# Redesigning a minibinder for nucleoid-associated protein A2227_04990

The target, nucleoid-associated protein A2227_04990 from the Patescibacteria group: MFNKLKHLKDLRSTAKQMQNALANESVTIEKGGITVSMNGNMEITKISLNENLAKDSLEGMLMDCVNDAIKKTQRVMAQKMQEMGGFPGL

The starting minibinder, 69 residues long: DEERALLEVAREEYRRYVRAQRRAARILARILRRRGGPGRRVPRTVRRPRIDPRSFVRMFVEFLRRAAR

Predicted complex (target, then binder):
């Protein structure tokens, strides 16, 4: 009983270590005067928009930036899980 | 028993990832409403998980097995 609860607590602590490591990873996508930054936990940390962009261009470019940031962050997540999961060095 | 604990924690982490992605979608929707006017919708690709849940859970279970002792 108590050993099961300790084991889950240890696993959740290990998951927290991954969350903290991913919080320190940063992905930045820049397209057409738009900058989107995202950390490894899929949290947007910065959006910068060029005020001169046409409205239709802005919407398309912003969506592309966010989608690209998500894709790149997924690769960072996978790499970090392999790295912290005990693969020999990077 | 061990497998069950690993799956439980990995699924918790997947749900956290999904919530973070949904928050990102809400931020985008707010920006687009301010700039694009009322009625703009967030693209579905931003609100939906891009990673298959089975692939994520499998990958995170592998991490937990290797990192936790």
């Amino acid at each position: 009983m108590f050993n099961k609860l300790k084991h889950l607590k240890d696993l959740r602590s290990t998951a927290k270590q991954m969350q903290n490591a991913l919080a320190n990873e940063s992905v930045t996508i820049e397209k057409g005067g738009i900058t989107v930054s995202m950390n490894g936990n899929m949290e947007i940390t910065k959006i910068s928009l060029n005020e001169n962009l046409a409205k239709d261009s802005l919407e398309g470019m912003l969506m592309d930036c966010v989608n690209d940031a998500i894709k790149k962050t997924q690769r960072v997540m996978a790499q970090k899980m392999q790295e912290m999961g005990g693969f020999p060095g990077l | 028993d061990e497998e069950r604990a690993l799956l439980e924690v990995a699924r918790e982490e997947y749900r956290r990832y999904v919530r973070a992605q949904r928050r990102a979608a809400r931020i985008l929707a707010r920006i687009l409403r301010r700039r694009g006017g009322p009625g703009r919708r967030v693209p579905r690709t931003v609100r939906r998980p891009r990673i298959d849940p089975r692939s994520f859970v499998r990958m995170f279970v592998e991490f937990l097995r290797r990192a936790a002792r």

The site is mostly helical and rich in methionine. Binder helix 1 runs from target Leu8, Leu11 and Arg12, past the loop carrying Met42 and Ile44, to Ile47 and Leu62. Helix 2 lies near target Met63 and Asn67, while helix 3 covers a largely nonpolar target patch around Thr14, Met18, Met81 and Met84.

All structures and binding effects here are computed, not measured, and reflect how a structure prediction model rates the interface. Each variant mutates the best binder so far, called the reference.

## 1. Positions 16, 20 and 60

Mutating arginine 16 to phenylalanine, alanine 20 to lysine and phenylalanine 60 to tyrosine has a positive predicted effect. Phe16 adds contact with target Asn41, Lys20 forms a salt bridge with target Glu43, and Tyr60 keeps the same neighbours. A better hold on the target loop may explain the gain, though no mutation is isolated. All three carry forward.

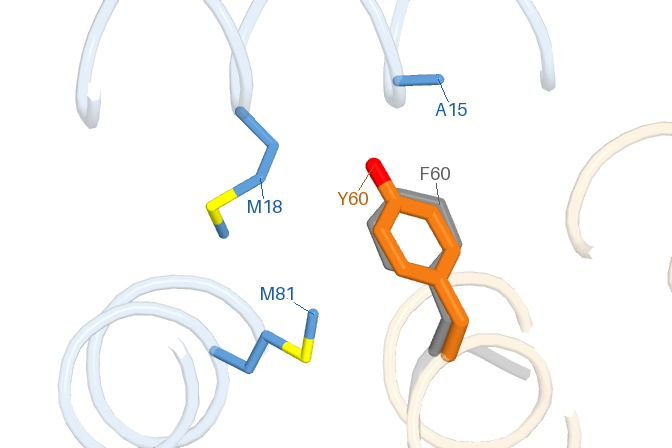
Phenylalanine 60 to tyrosine, with the old side chain gray, the new one orange, and target Ala15, Met18 and Met81 blue. Dashes in these pictures mark polar contacts in a single prediction; the text goes by what most predictions agree on, which may be fewer bonds.

## 2. Positions 40 and 63

Changing arginine 40 to isoleucine and phenylalanine 63 to leucine lowers predicted affinity, so the reference stays. Ile40 settles against target Lys55 and Glu59, but Leu63 loses target Thr14 and Gly85. Leucine may be too small to span this patch.

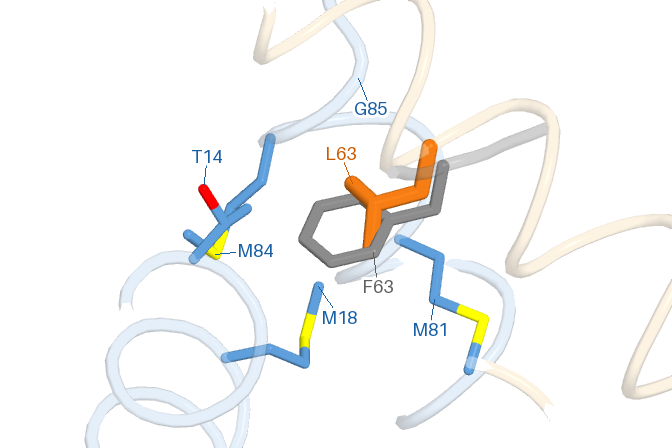
Phenylalanine 63 to leucine, with target Thr14, Met18, Met81 and Met84.

## 3. Positions 13, 31 and 50

With glutamate 13 to glutamine, isoleucine 31 to valine and arginine 50 to histidine, predicted affinity is about unchanged, and none is kept. Gln13 preserves the hydrogen bond to target Gln19, which needs no charge. The shorter Val31 only grazes target Ile47, and neither residue at position 50 has a lasting partner.

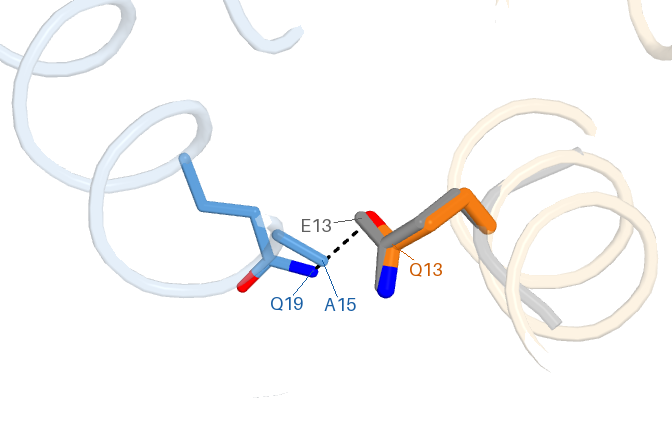
Glutamate 13 to glutamine, with target Ala15 and Gln19.

## 4. Positions 56 and 64

Phenylalanine 56 to leucine with leucine 64 to tyrosine roughly ties the reference in silico and is set aside. Leu56 adds target Met42 and Gln74. Tyr64 hydrogen-bonds to the backbone of target Ala15 but gives up target Leu11. Gains and losses may cancel.

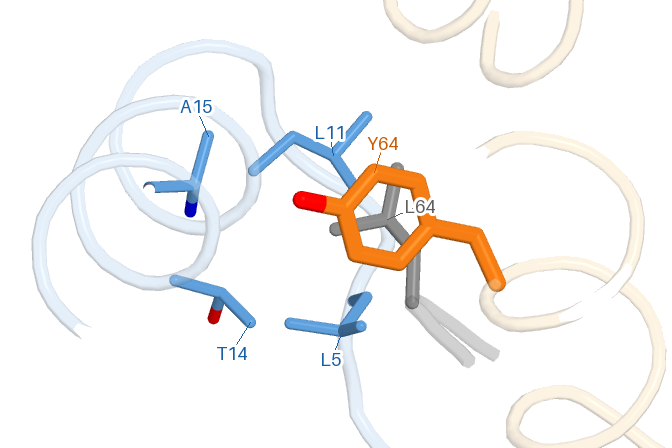
Leucine 64 to tyrosine, with target Leu11, Thr14 and Ala15.

## 5. Positions 8, 47 and 63

For glutamate 8 to leucine, arginine 47 to glutamine and phenylalanine 63 to tyrosine, the predicted effect is neutral. Leu8 forfeits a salt bridge with target Arg12, and Gln47 hardly engages. Tyr63, unlike leucine, retains target Thr14 and hydrogen-bonds to its backbone, suggesting that either aromatic ring fits. The reference stands.

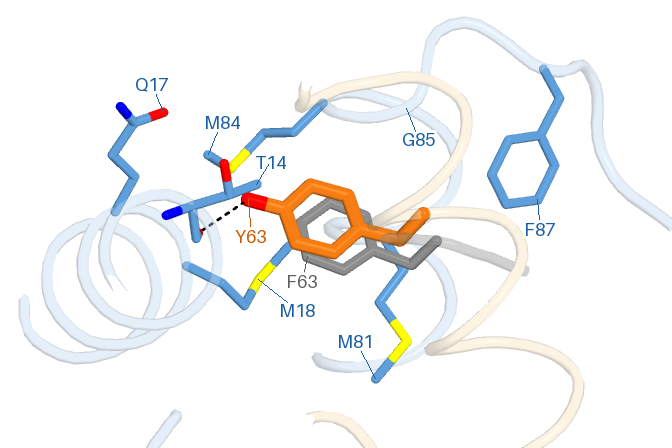
Phenylalanine 63 to tyrosine, with target Thr14, Met18, Met81 and Met84.

## 6. Positions 17, 31 and 49

Tyrosine 17 to leucine, isoleucine 31 to valine and proline 49 to valine leave predicted affinity similar and are not adopted. Leu17 still rests against target Asn41 and Met77 but loses the hydrogen bond to Asn41 and the contact with target Leu22. Val31 again withdraws from target Ile47, while Val49 gains target Asn67 and Ile70, perhaps compensating.

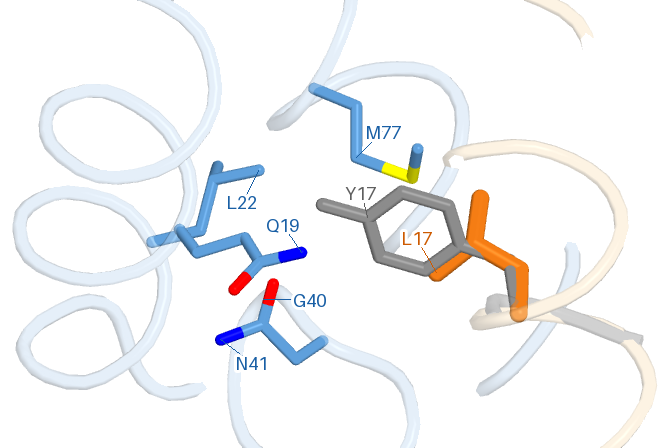
Tyrosine 17 to leucine, with target Leu22, Asn41 and Met77.

## 7. Positions 9 and 66

The variant with valine 9 to tryptophan and arginine 66 to histidine is expected to be a much weaker binder and is dropped. Both positions keep their partners, but binder Glu8 and Glu12 lose their salt bridges to target Arg12. The bulky indole may displace that arginine, although His66 could also contribute.

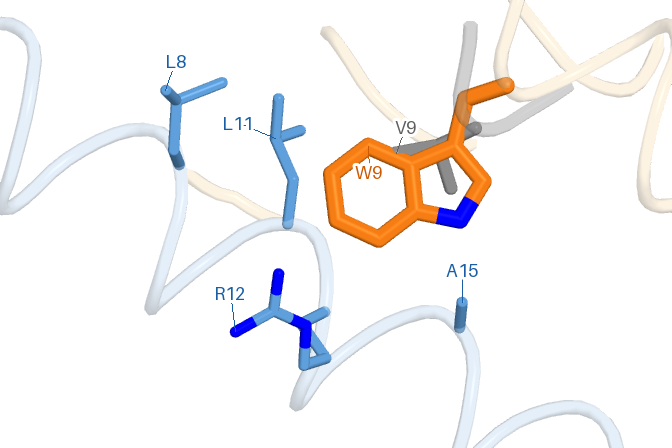
Valine 9 to tryptophan, with target Leu8, Leu11, Arg12 and Ala15.

## 8. Positions 5, 17 and 49

Alanine 5 to leucine, tyrosine 17 to phenylalanine and proline 49 to leucine make little predicted difference. Leu5 shifts from target Leu8 to His7, and binder Leu49 only skims the surface. Phe17 keeps tyrosine's packing without its hydrogen bond to target Asn41, so the hydroxyl appears dispensable here. None carries forward.

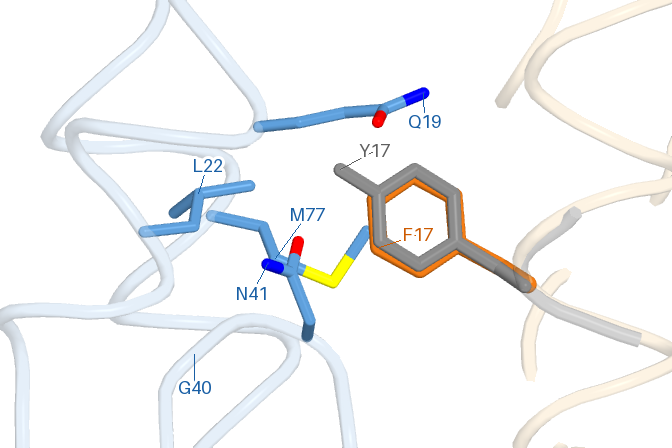
Tyrosine 17 to phenylalanine, with target Leu22, Asn41 and Met77.

## 9. Positions 35 and 63

Arginine 35 to alanine with phenylalanine 63 to leucine underperforms in silico and is discarded. Ala35 trades contact with target Leu49 and Leu58, and a salt bridge to target Glu51, for a backbone hydrogen bond to target Lys55. Leu63 again loses target Thr14 and Gly85. The repeated setback casts suspicion on this leucine without isolating it.

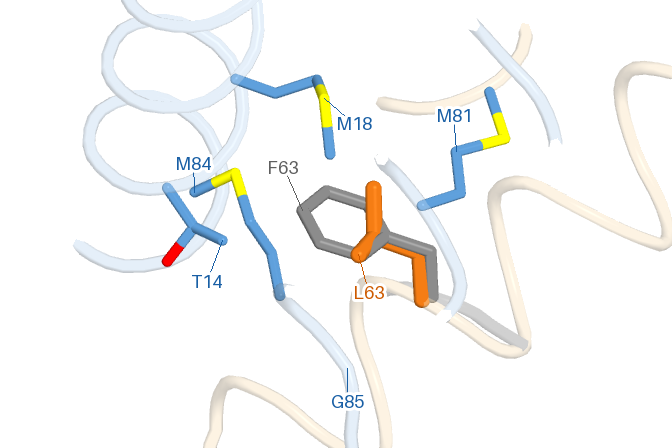
Phenylalanine 63 to leucine, with target Thr14, Met18, Met81, Met84 and Gly85.

## 10. Positions 17 and 47

Mutating tyrosine 17 to methionine and arginine 47 to lysine has a negative predicted effect, so neither is kept. Met17 gains target Met42 but leaves Leu22 and Asn41, while binder Lys47 merely brushes target Asn67. The tolerated leucine and phenylalanine both stay against target Asn41, so that contact may matter.

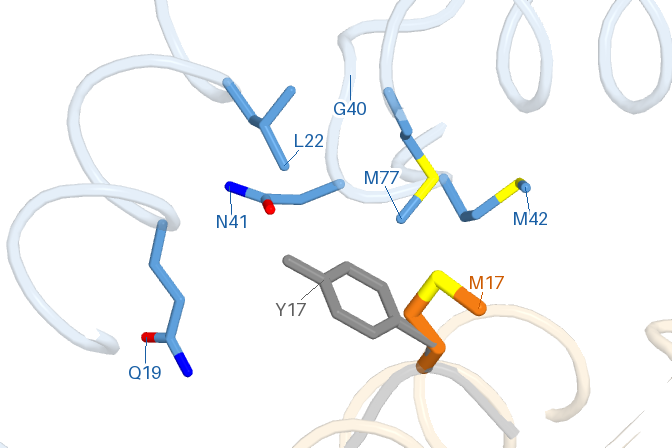
Tyrosine 17 to methionine, with target Leu22, Asn41, Met42 and Met77.

## 11. Positions 48 and 51

After arginine 48 to histidine and isoleucine 51 to leucine, predicted affinity is about level, and the reference remains. His48 reaches target Ile70, and Leu51 adds target Gln74 while keeping Met42. Extra contacts need not improve a prediction.

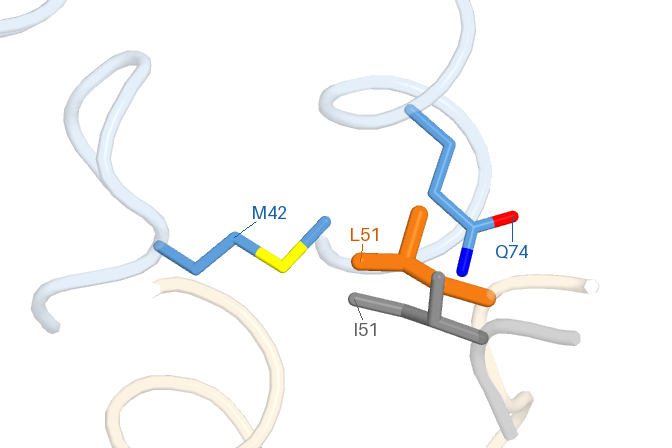
Isoleucine 51 to leucine, with target Met42 and Gln74.

## 12. Positions 56, 62 and 66

The variant combining phenylalanine 56 to isoleucine, glutamate 62 to aspartate and arginine 66 to methionine outperforms in silico and becomes the reference. Ile56 touches target Met42 as well as Met77, suitable company for a branched hydrocarbon. Yet Asp62 loses target Phe87, and Met66 has only glancing contact with target Gly85 and Phe87. The contacts do not fully explain the gain.

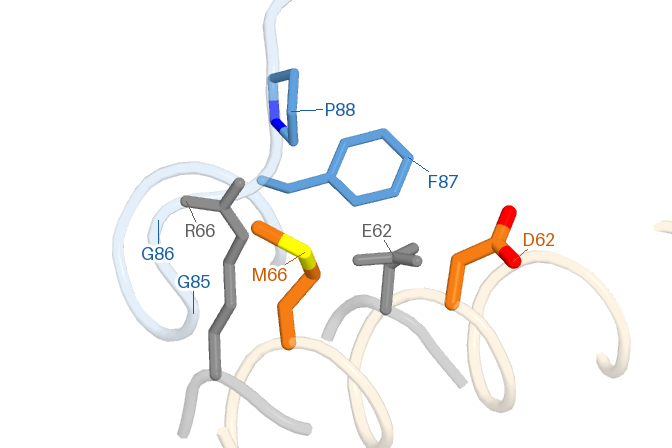
Arginine 66 to methionine and glutamate 62 to aspartate, with target Gly85 through Pro88.

## 13. Positions 21 and 45

With glutamine 21 to leucine and threonine 45 to valine, predicted affinity is lower, and both are dropped. Neither polar residue consistently engages the target in the reference. Leu21 now grazes target Met42 and Ile70, and Val45 meets target Met63, while binder Glu12 loses packing against target Arg12. These small shifts offer no clear explanation.

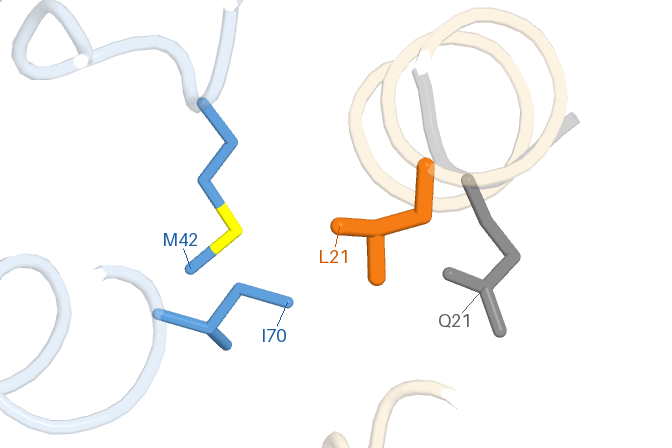
Glutamine 21 to leucine, with target Met42 and Ile70.

## 14. Positions 6 and 35

Leucine 6 to lysine with arginine 35 to lysine has a strongly negative predicted effect and is rejected. In the reference, Leu6 contacts target Leu11, and Arg35 lies along target Leu49 and Leu58. The variant cannot be placed reliably, so its contacts are unknown. A new charge beside nonpolar target Leu11 is one possible cause.

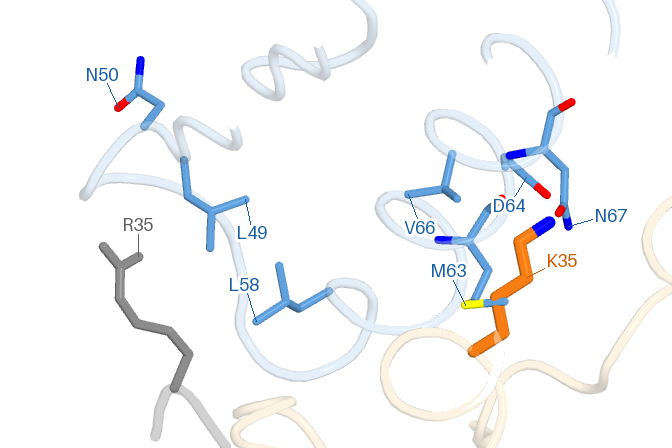
Arginine 35 to lysine, overlaid on the reference pose, with target residues including Leu49 and Leu58.

## 15. Positions 49 and 60

Proline 49 to methionine with tyrosine 60 to phenylalanine is expected to give a stronger binder, and both carry forward. Met49, like proline, only skims the target. The restored Phe60 keeps target Ala15, Met18 and Met81 and adds Leu22, so this nonpolar pocket may prefer a ring without a hydroxyl. Removing proline could also help helix 2 settle, since binder Thr45 and Arg48 now reach target Met63.

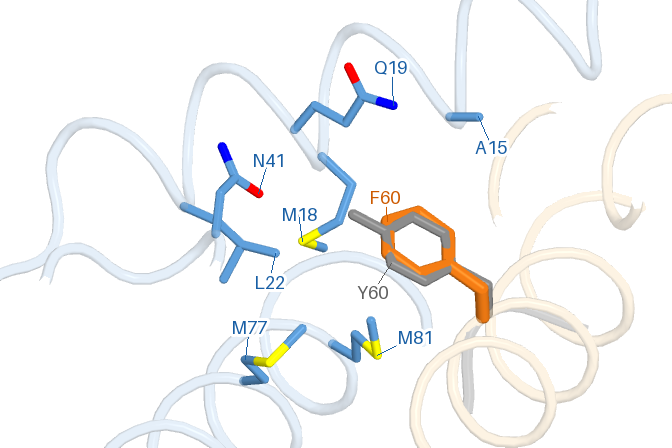
Tyrosine 60 to phenylalanine, with target Ala15, Met18, Leu22 and Met81.

## 16. Positions 17, 31 and 56

With tyrosine 17 to glutamine, isoleucine 31 to phenylalanine and isoleucine 56 to phenylalanine, predicted affinity is far lower, and the reference holds. Gln17 hydrogen-bonds to target Asn41 but no longer lies against it. Phe31 moves from target Ile47 to Leu62, and binder Phe56 from target Met42 and Met77 to Met81. Together they seem to loosen the hold on the target loop and adjoining strand.

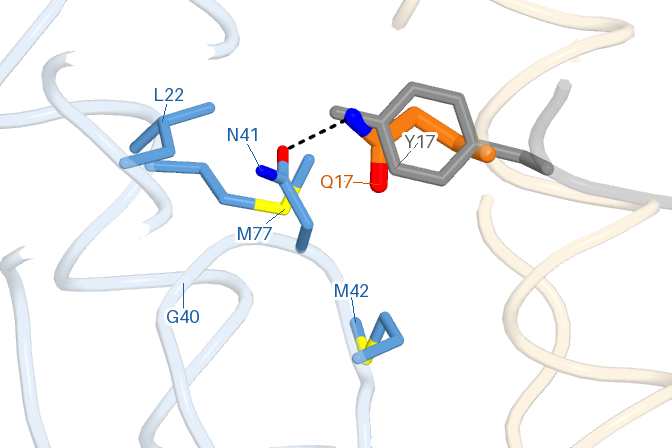
Tyrosine 17 to glutamine, with target Asn41, Met42 and Met77.

## 17. Positions 17, 28 and 46

The variant with tyrosine 17 to phenylalanine, leucine 28 to phenylalanine and valine 46 to aspartate greatly underperforms in silico and is discarded. Its placement is too uncertain to assign contacts. Phe17 is tolerated in variant 8, which points toward the other mutations. A ring may crowd the space Leu28 fills among target Ile44, Leu62, Met63 and Val66, and Asp46 may bring charge near target Met63.

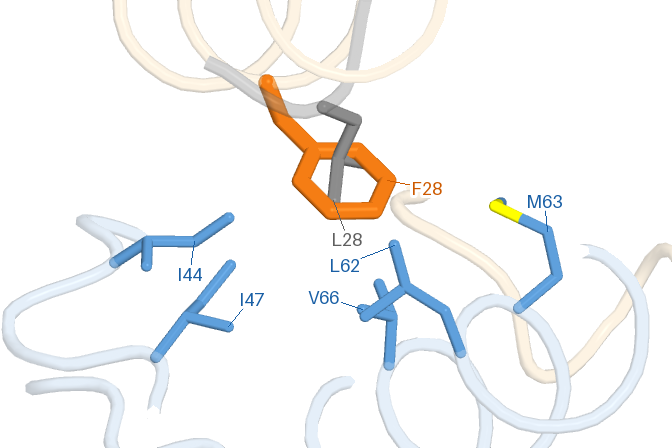
Leucine 28 to phenylalanine, overlaid on the reference pose, with target Ile44, Leu62, Met63 and Val66.

## The final design

The best design overall is variant 15: DEERALLEVAREEYRFYVRKQRRAARILARILRRRGGPGRRVPRTVRRMRIDPRSIVRMFVDFLRMAAR

It carries arginine 16 to phenylalanine, alanine 20 to lysine, proline 49 to methionine, phenylalanine 56 to isoleucine, glutamate 62 to aspartate and arginine 66 to methionine. It far outperforms the start in silico, with a confidently modelled interface.

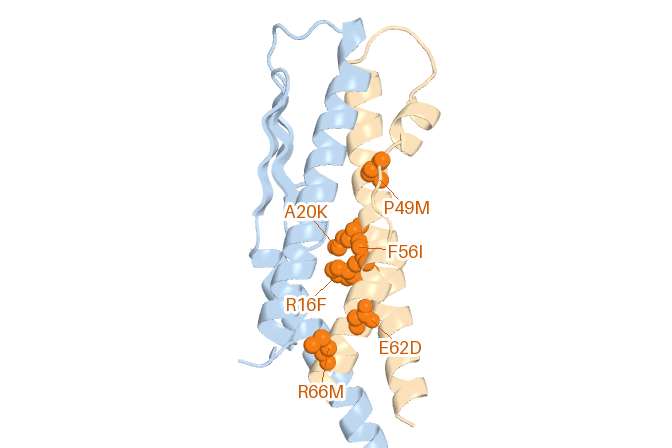
The final complex, with the target pale blue, the binder pale orange and side chains that differ from the start as orange spheres.

## What this target wants from a binder

Because mutations come in groups, preferences at single positions are inferences. On helix 3, the predictions favor nonpolar side chains against the target's methionines: isoleucine at 56, phenylalanine at 60, and an aromatic ring at 63 that reaches target Thr14.

Facing the target loop from Asn41 to Ile44, they favor phenylalanine at 16, lysine at 20 opposite target Glu43, and leucine at 28. Position 17 appears to need packing against target Asn41, which tyrosine, phenylalanine and leucine all supply. Near target Arg12, they favor compact valine at 9 with an acidic neighbour such as binder Glu12.

The predictions argue against bulky rings at 9, 28 and 31, charge at 6 and 46, leucine at 63, and methionine or glutamine at 17. Nor do they reward hydrophobicity everywhere, as the paired mutations at 21 and 45 show.